The target is a phytoene/squalene synthase family protein from Flavobacteriales, possibly a single domain of it.

Target sequence: MKEIFDIVSYRSSEITTKLYSTSFSLGIKALDRELHKPIYAIYGFVRLADEIVDTFHNFDKETLLSKFKHDTHESIKDKISLNPILNSFQDVVNSYNIDLDLVDTF

Starting nanobody, numbered sequentially rather than by an antibody scheme: EVQLVESGGGLVQAGESLRLSCAASGSIENYLLLGWYRQPPGKQREGVAAILIRGFIVYAESVKGRFAISKANAKNTVYLQMNSLRPEDTAVYYCKVMDDYNEYWGQGTQVTVSS

Predicted complex (target, then binder):
């Protein structure tokens, strides 16, 4: 059921954000329930992109980044991704009409 | 540590506009979040708008289409343009910035919208 997968996707982005930025996650929870989900979805996406560029040194970073960019654009077009991080991100992009030029800035 | 000073609040009539400014004592370029929050009378503080990393912007549903957040990195300043103000927008407005470890708040500026 897609509704359950969307819940899983947002929780995955939350976990990603928390593992890389503990103090930021606590600040979000305390003060900003209405912006909670889009903030986590965006940060999970950015952190995953940053890991490809900055951390995955033992892998083919150019190929991984190229695939990541392609999958990102396809997820926004298709309004779904089997990658939970990309799935919550596309939902925020499509719900908030975010400029696609911003998606390409990594 | 950064210090934030909000300005631009005041008393206005419903339907009018205000522009809030948040002047930072240092660079605002590397924060994970630059945001505006508000505390209506007798209510909890709530998020209004935020600029996230890579320039992504989010708005609370209640202000979408009426408010616009922006920044000027060269002036270390975050702005909130508030159009079509309503009495329910009456609140103390706070600027916030966050990095990986800390959040910093301004002292707040009062916005009062009369009917």
């Amino acid at each position: 059921m897609k509704e359950i997968f969307d819940i899983v996707s947002y929780r995955s982005s939350e976990i990603t954000t928390k593992l890389y930025s503990t103090s930021f996650s606590l600040g979000i929870k305390a003060l900003d329930r209405e912006l909670h989900k889009p903030i986590y979805a965006i940060y999970g996406f950015v952190r995953l992109a940053d890991e490809i560029v900055d951390t995955f040194h033992n892998f083919d970073k150019e190929t991984l980044l190229s695939k990541f960019k392609h999958d990102t654009h396809e997820s926004i077009k298709d309004k779904i991704s089997l990658n939970p991080i990309l799935n919550s991100f596309q939902d925020v992009v499509n719900s908030y009409n975010i400029d696609l030029d911003l998606v390409d800035t990594f | 540590e950064v210090q934030l000073v909000e300005s631009g609040g005041g008393l206005v009539q419903a339907g009018e506009s205000l522009r809030l400014s948040c002047a930072a004592s240092g660079s605002i370029e590397n924060y994970l979040l630059l945001g505006w929050y508000r505390q209506p009378p007798g209510k909890q503080r709530e998020g209004v708008a935020a600029i996230l990393i890579r320039g992504f912007i989010v708005y609370a549903e209640s202000v979408k289409g009426r408010f616009a957040i922006s920044k000027a990195n060269a002036k270390n300043t975050v702005y909130l343009q508030m159009n079509s103000l309503r009495p329910e927008d009456t609140a103390v407005y706070y600027c916030k910035v966050m990095d990986d470890y800390n959040e910093y708040w301004g002292q707040g500026t009062q916005v009062t919208v009369s009917s």

All structures and outcomes here come from computation, and none has been measured in the laboratory.

Problem: In the binder's CDR3, D99 grazes target S23 and F24, while D100 hydrogen-bonds to S21 and S23 and forms a salt bridge with R47. What follows from D to M at position 99 and D to T at position 100?

Solution: Predicted binding is reduced, and the starting design stays. No reliable pose emerges, but losing the charge that pairs with R47 may contribute.

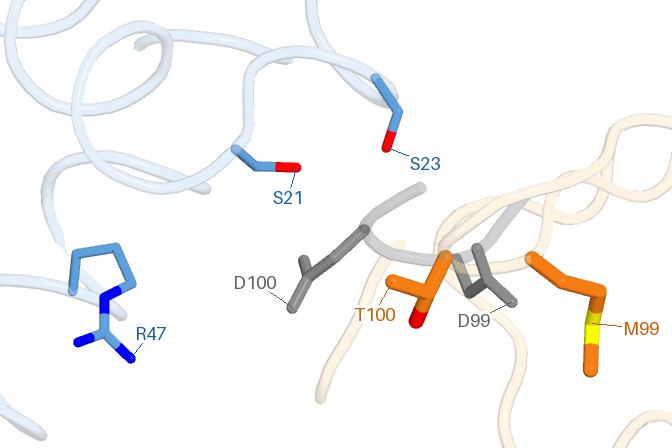
D to T at 100 and D to M at 99 near target S21, S23 and R47, with old side chains gray, new ones orange and target residues blue. Each close-up shows one of several predicted models, with close polar atoms joined by dashes; the discussion ignores those that don't recur across predictions.

Problem: Binder L32 in CDR1 rests against target F24 and Y43, and Y59 in CDR2 brushes L35 and Y96. How do L to V at position 32 and Y to L at position 59 fare?

Solution: The step is computed to be unfavorable and is dropped. The pose is too uncertain to show why.

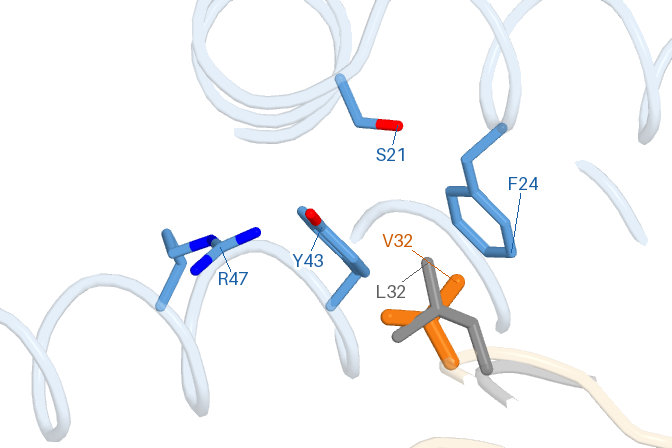
L to V at 32, with target S21, F24, Y43 and R47.

Problem: In CDR2, I53 contacts target Y43 and V46, while R54 contacts V46 and F106 and pairs with D50. What about I to M at position 53 with R to W at position 54?

Solution: The modelled interface improves, and both replacements are carried forward. M53 keeps the same partners, and W54 lies against target F45, V46, A49 and F106. Covering this hydrophobic patch with a broad ring probably outweighs losing the salt bridge and the CDR3 backbone hydrogen bonds to S23.

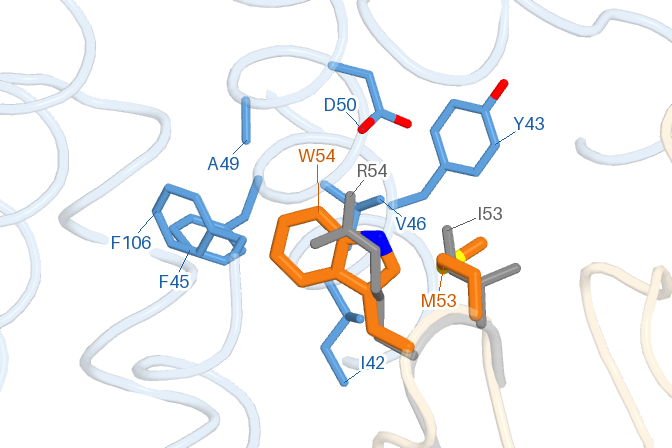
R to W at 54 and I to M at 53, with target Y43, F45, V46, A49, D50 and F106.

Problem: Binder L33 in CDR1 touches target F24, and M98 in CDR3 touches F24 and G27. What do L to Y at position 33 and M to Q at position 98 bring?

Solution: A predicted gain, so both join the best design so far. Q98 still meets F24. Y33 reaches target F24, I28 and I39 and hydrogen-bonds to D32, while the backbone of binder E61 bonds to target E34. Tyrosine plausibly suits a hydrophobic surface with a polar edge.

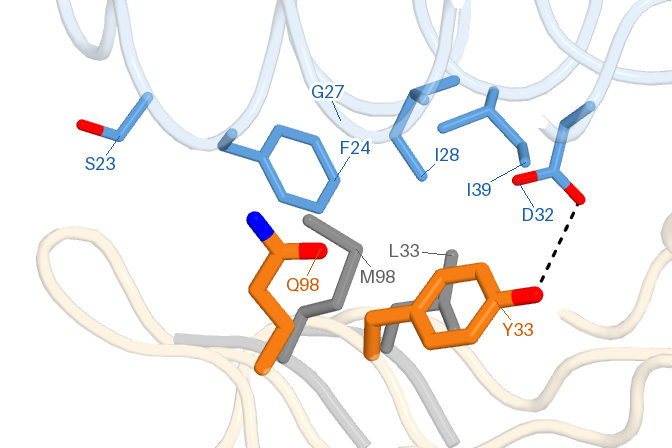
M to Q at 98 and L to Y at 33, with target F24, G27, I28, D32 and I39.

Problem: Binder Y33 contacts target F24, I28, I39 and D32, L52 in CDR2 contacts I39 and I42, and Y59 grazes L35 and Y96. What happens with Y to L at position 33, L to V at position 52 and Y to F at position 59?

Solution: The modelled interface deteriorates sharply, and none is kept. F59 gains a backbone hydrogen bond with target D32, but L33 reaches only F24 and G27, V52 loses I42, and binder F56 loses V46 and L102. The smaller side chains likely leave the hydrophobic surface underfilled.

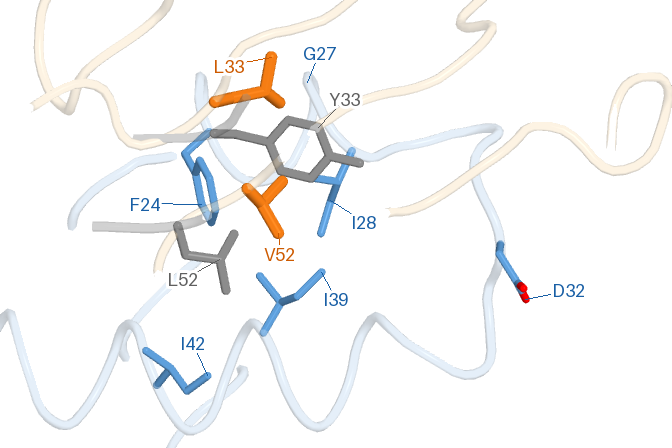
Y to L at 33 and L to V at 52, with target F24, I28, D32, I39 and I42.

Problem: Binder G55 in CDR2 and Y101 in CDR3 hardly reach target L102 and S23, respectively. How do G to F at position 55 and Y to F at position 101 turn out?

Solution: The variant is predicted to bind much more weakly and is set aside. It has no dependable pose, though the CDR2 turn may need glycine's small size or flexibility.

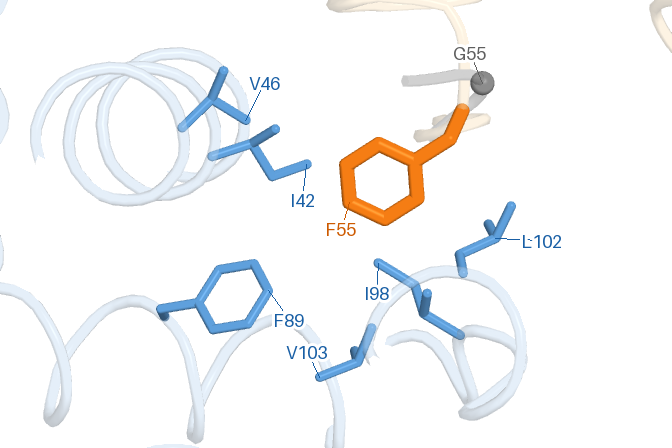
G to F at 55, laid onto the earlier pose, with target I42, V46, F89 and L102.

Problem: Binder Y33 lies by target F24, I28, D32 and I39, W54 covers the patch around F45, and D100 hydrogen-bonds to S21. What results from Y to H at position 33, W to I at position 54 and D to V at position 100?

Solution: A large predicted loss leaves the best design so far in place. No trustworthy pose forms, perhaps because hydrophobic coverage shrinks and a polar anchor disappears together.

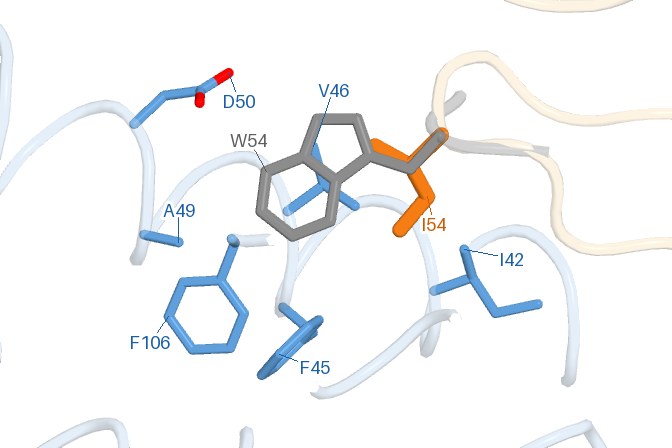
W to I at 54, laid onto the earlier pose, with target F45, V46, A49 and F106.

Problem: In CDR1, N30 has no steady partner and L32 touches target F24, while V58 in CDR2 touches I39. What comes of N to G at position 30, L to N at position 32 and V to I at position 58?

Solution: Predicted binding is improved, and all three are adopted. G30 makes no lasting contact and N32 keeps F24, while I58 spans target L35, I39 and Y96. Binder R45 also gains target L31, and D100 bonds to Y43. Isoleucine's extra carbon may fill its site better, though its share of the gain is unknown.

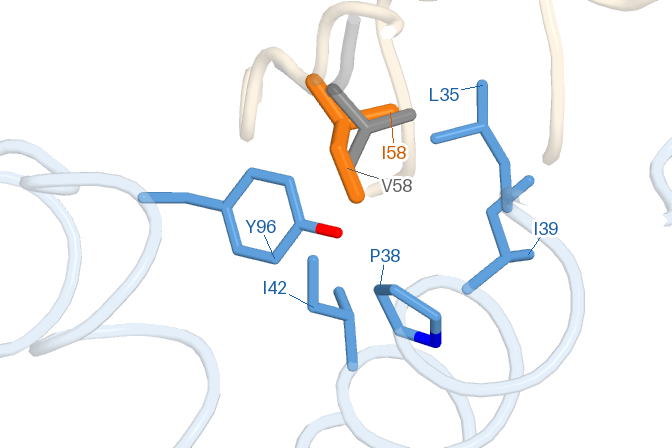
V to I at 58, with target L35, I39 and Y96.

Problem: Binder Y33 now sits on target I28 and I39, and W54 on F45, V46, A49 and F106. What is the effect of Y to W at position 33 and W to M at position 54?

Solution: The pair is computed to be strongly unfavorable and is discarded. Without a credible pose, crowding at 33 and thinner coverage at 54 are only guesses.

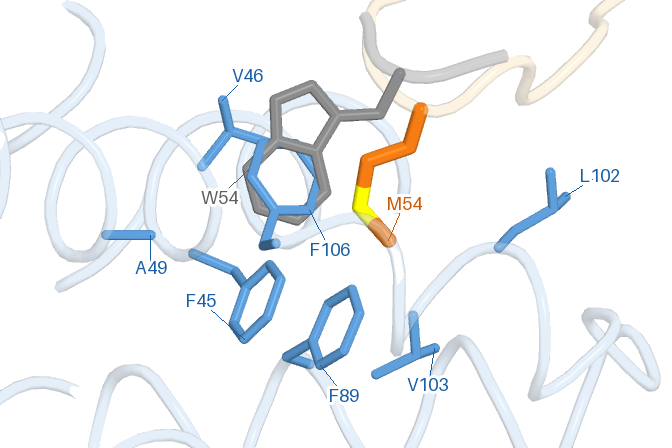
W to M at 54, with target F45, V46, A49 and F106.

Problem: Binder Q98 touches target F24 and hydrogen-bonds to the S23 backbone, while D100 bonds to S21 and Y43. How do Q to I at position 98 and D to E at position 100 compare?

Solution: The variant is predicted to bind more weakly and is not kept. I98 contacts target F24, G27 and I28, and E100 keeps S21 and pairs with R47. Those gains apparently fail to offset the lost bonds to S23 and Y43, and between binder framework Y37 and target D32.

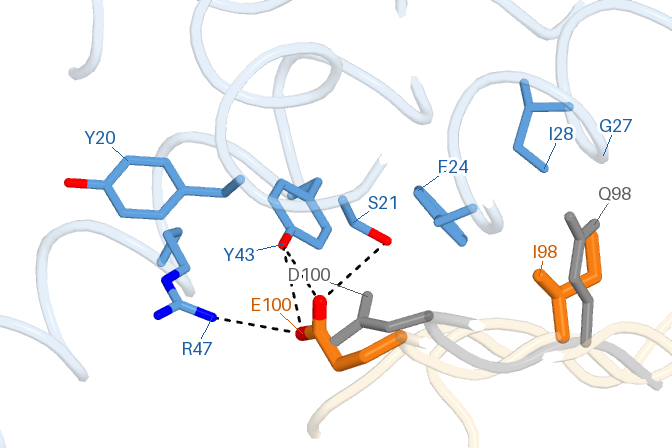
D to E at 100 and Q to I at 98, with target S21, F24, I28, Y43 and R47.

Problem: Binder N32 touches target F24, M53 lies along I42, Y43 and V46, and D100 bonds to S21 and Y43. What about N to M at position 32, M to V at position 53 and D to S at position 100?

Solution: Predicted binding is greatly reduced, so none is retained. The pose is unresolved, although the shorter residues at 53 and 100 might fall short of their partners.

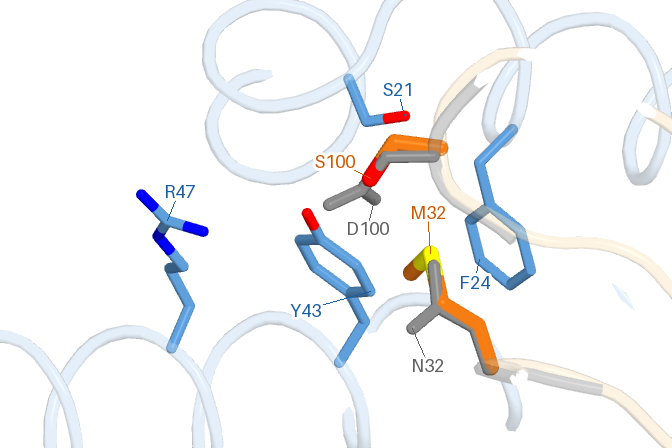
D to S at 100 and N to M at 32, laid onto the earlier pose, with target S21, F24, Y43 and R47.

Problem: Binder M53 contacts target I42, Y43 and V46, W54 covers the F45 patch, and Q98 meets S23 and F24. What follows from M to I at position 53, W to K at position 54 and Q to M at position 98?

Solution: The modelled interface deteriorates markedly, and the step is dropped. I53 and K54 pack only against target V46, and M98 trades the S23 bond for contact with G27. K54 pairs with D50, but a salt bridge again seems worth less here than tryptophan's coverage.

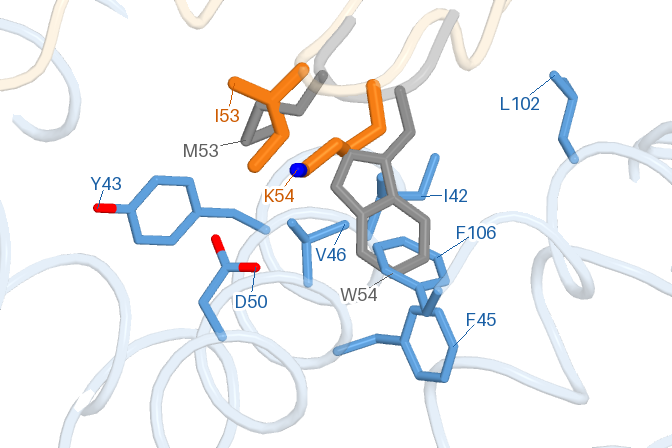
W to K at 54 and M to I at 53, with target I42, Y43, F45, V46, D50 and F106.

Problem: Binder I58 spans target L35, I39 and Y96, and Q98 meets S23 and F24. What do I to V at position 58 and Q to E at position 98 do?

Solution: They bring a steep predicted loss and are abandoned. No convincing pose appears. Valine served in earlier designs, which casts some suspicion on placing a charge beside target F24.

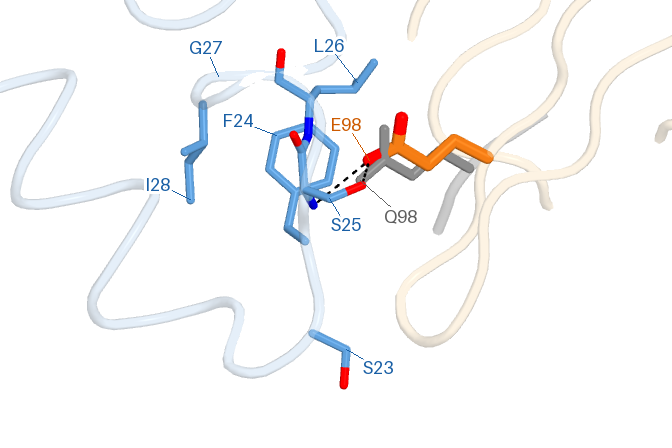
Q to E at 98, with target S23, F24, G27 and I28.

Problem: Binder Y33 rests on target I28 and I39, and W54 on F45, V46, A49 and F106. How do Y to M at position 33 and W to Q at position 54 fare?

Solution: Predicted binding is severely reduced, and both aromatics stay. M33 touches only target F24. Q54 keeps V46 and F106 and hydrogen-bonds to T105, but loses F45 and A49. Flexible chains probably cover these surfaces less well than the original rings.

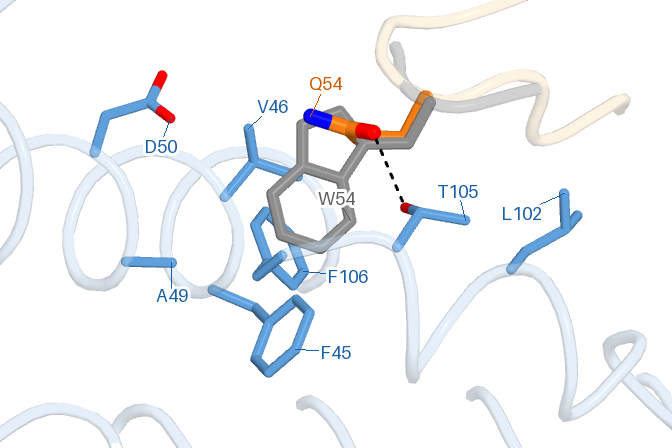
W to Q at 54, with target F45, V46, A49, T105 and F106.

Problem: Binder I58 contacts target L35, I39 and Y96, and D100 bonds to S21 and Y43. What happens with I to V at position 58 and D to F at position 100?

Solution: This step is computed to be highly unfavorable and goes no further. Its pose is uncertain, but a phenyl ring cannot reproduce aspartate's hydrogen bonds.

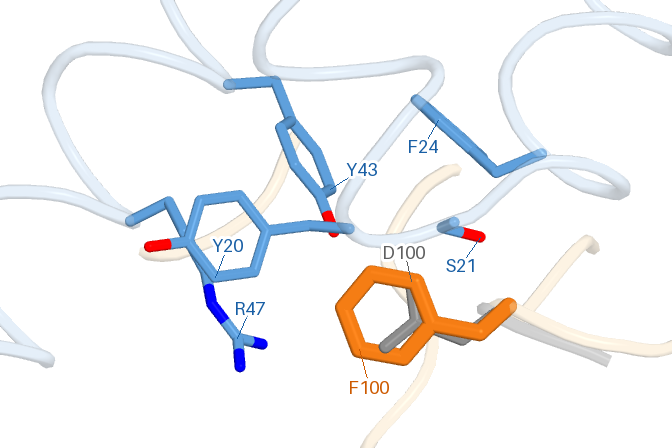
D to F at 100, laid onto the earlier pose, with target S21, Y43 and R47.

Problem: Binder N32 touches target F24, and Y33 touches I28 and I39. What results from N to R at position 32 and Y to F at position 33?

Solution: The variant is predicted to bind far more weakly and is not adopted. R32 contacts target F24 and Y43 and pairs with D50, but approaches the like-charged R47. F33 exchanges I39 for L31, and binder Y37 and R45 lose target D32 and L31, respectively. Repulsion and shifted packing may both contribute.

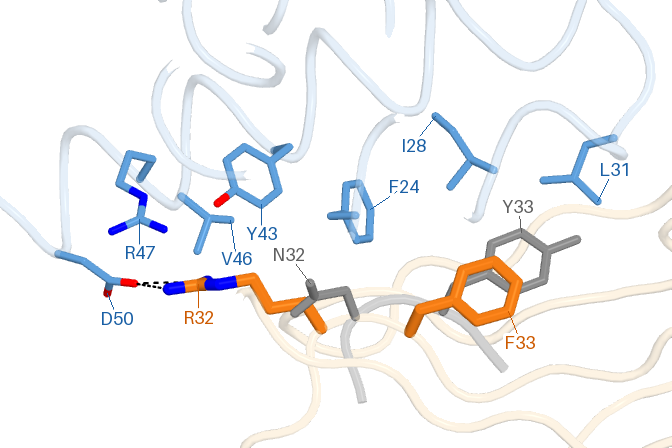
N to R at 32 and Y to F at 33, with target F24, I28, L31, Y43, R47 and D50.

The best design overall, from the eighth step, carries G30, N32, Y33, M53, W54, I58 and Q98. It is predicted to bind much more tightly than the start, with moderate confidence in the modelled interface.

Final sequence: EVQLVESGGGLVQAGESLRLSCAASGSIEGYNYLGWYRQPPGKQREGVAAILMWGFIIYAESVKGRFAISKANAKNTVYLQMNSLRPEDTAVYYCKVQDDYNEYWGQGTQVTVSS

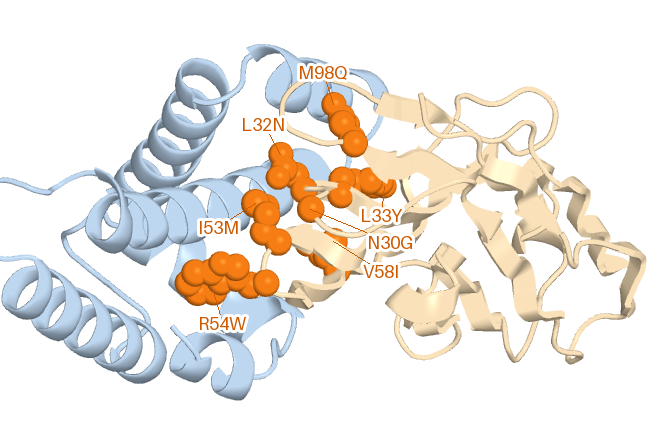
The final complex, with the target pale blue, the binder pale orange and side chains that differ from the start as orange spheres.

Since replacements always came in groups, the preference at each position is an inference. The predictions favor a hydrophobic CDR2 across the target's helices: L52 on I39 and I42, M53 along I42, Y43 and V46, W54 over F45, V46, A49 and F106, F56 among I42, V46, F89, I98, L102 and V103, and I58 against L35, I39 and Y96.

Around that core, they favor tyrosine at binder position 33 for target I28 and I39, neutral amides at 32 and 98 beside F24, and aspartate at 100 for hydrogen bonds to S21 and Y43. Binder framework residues Y37, R45 and W105 cover target L31, with Y37 also bonding to D32.

The predictions argue against shrinking the hydrophobic side chains, adding bulk at 55, placing a charge at 32 or 98, replacing D100, or giving up W54 for a salt bridge with target D50.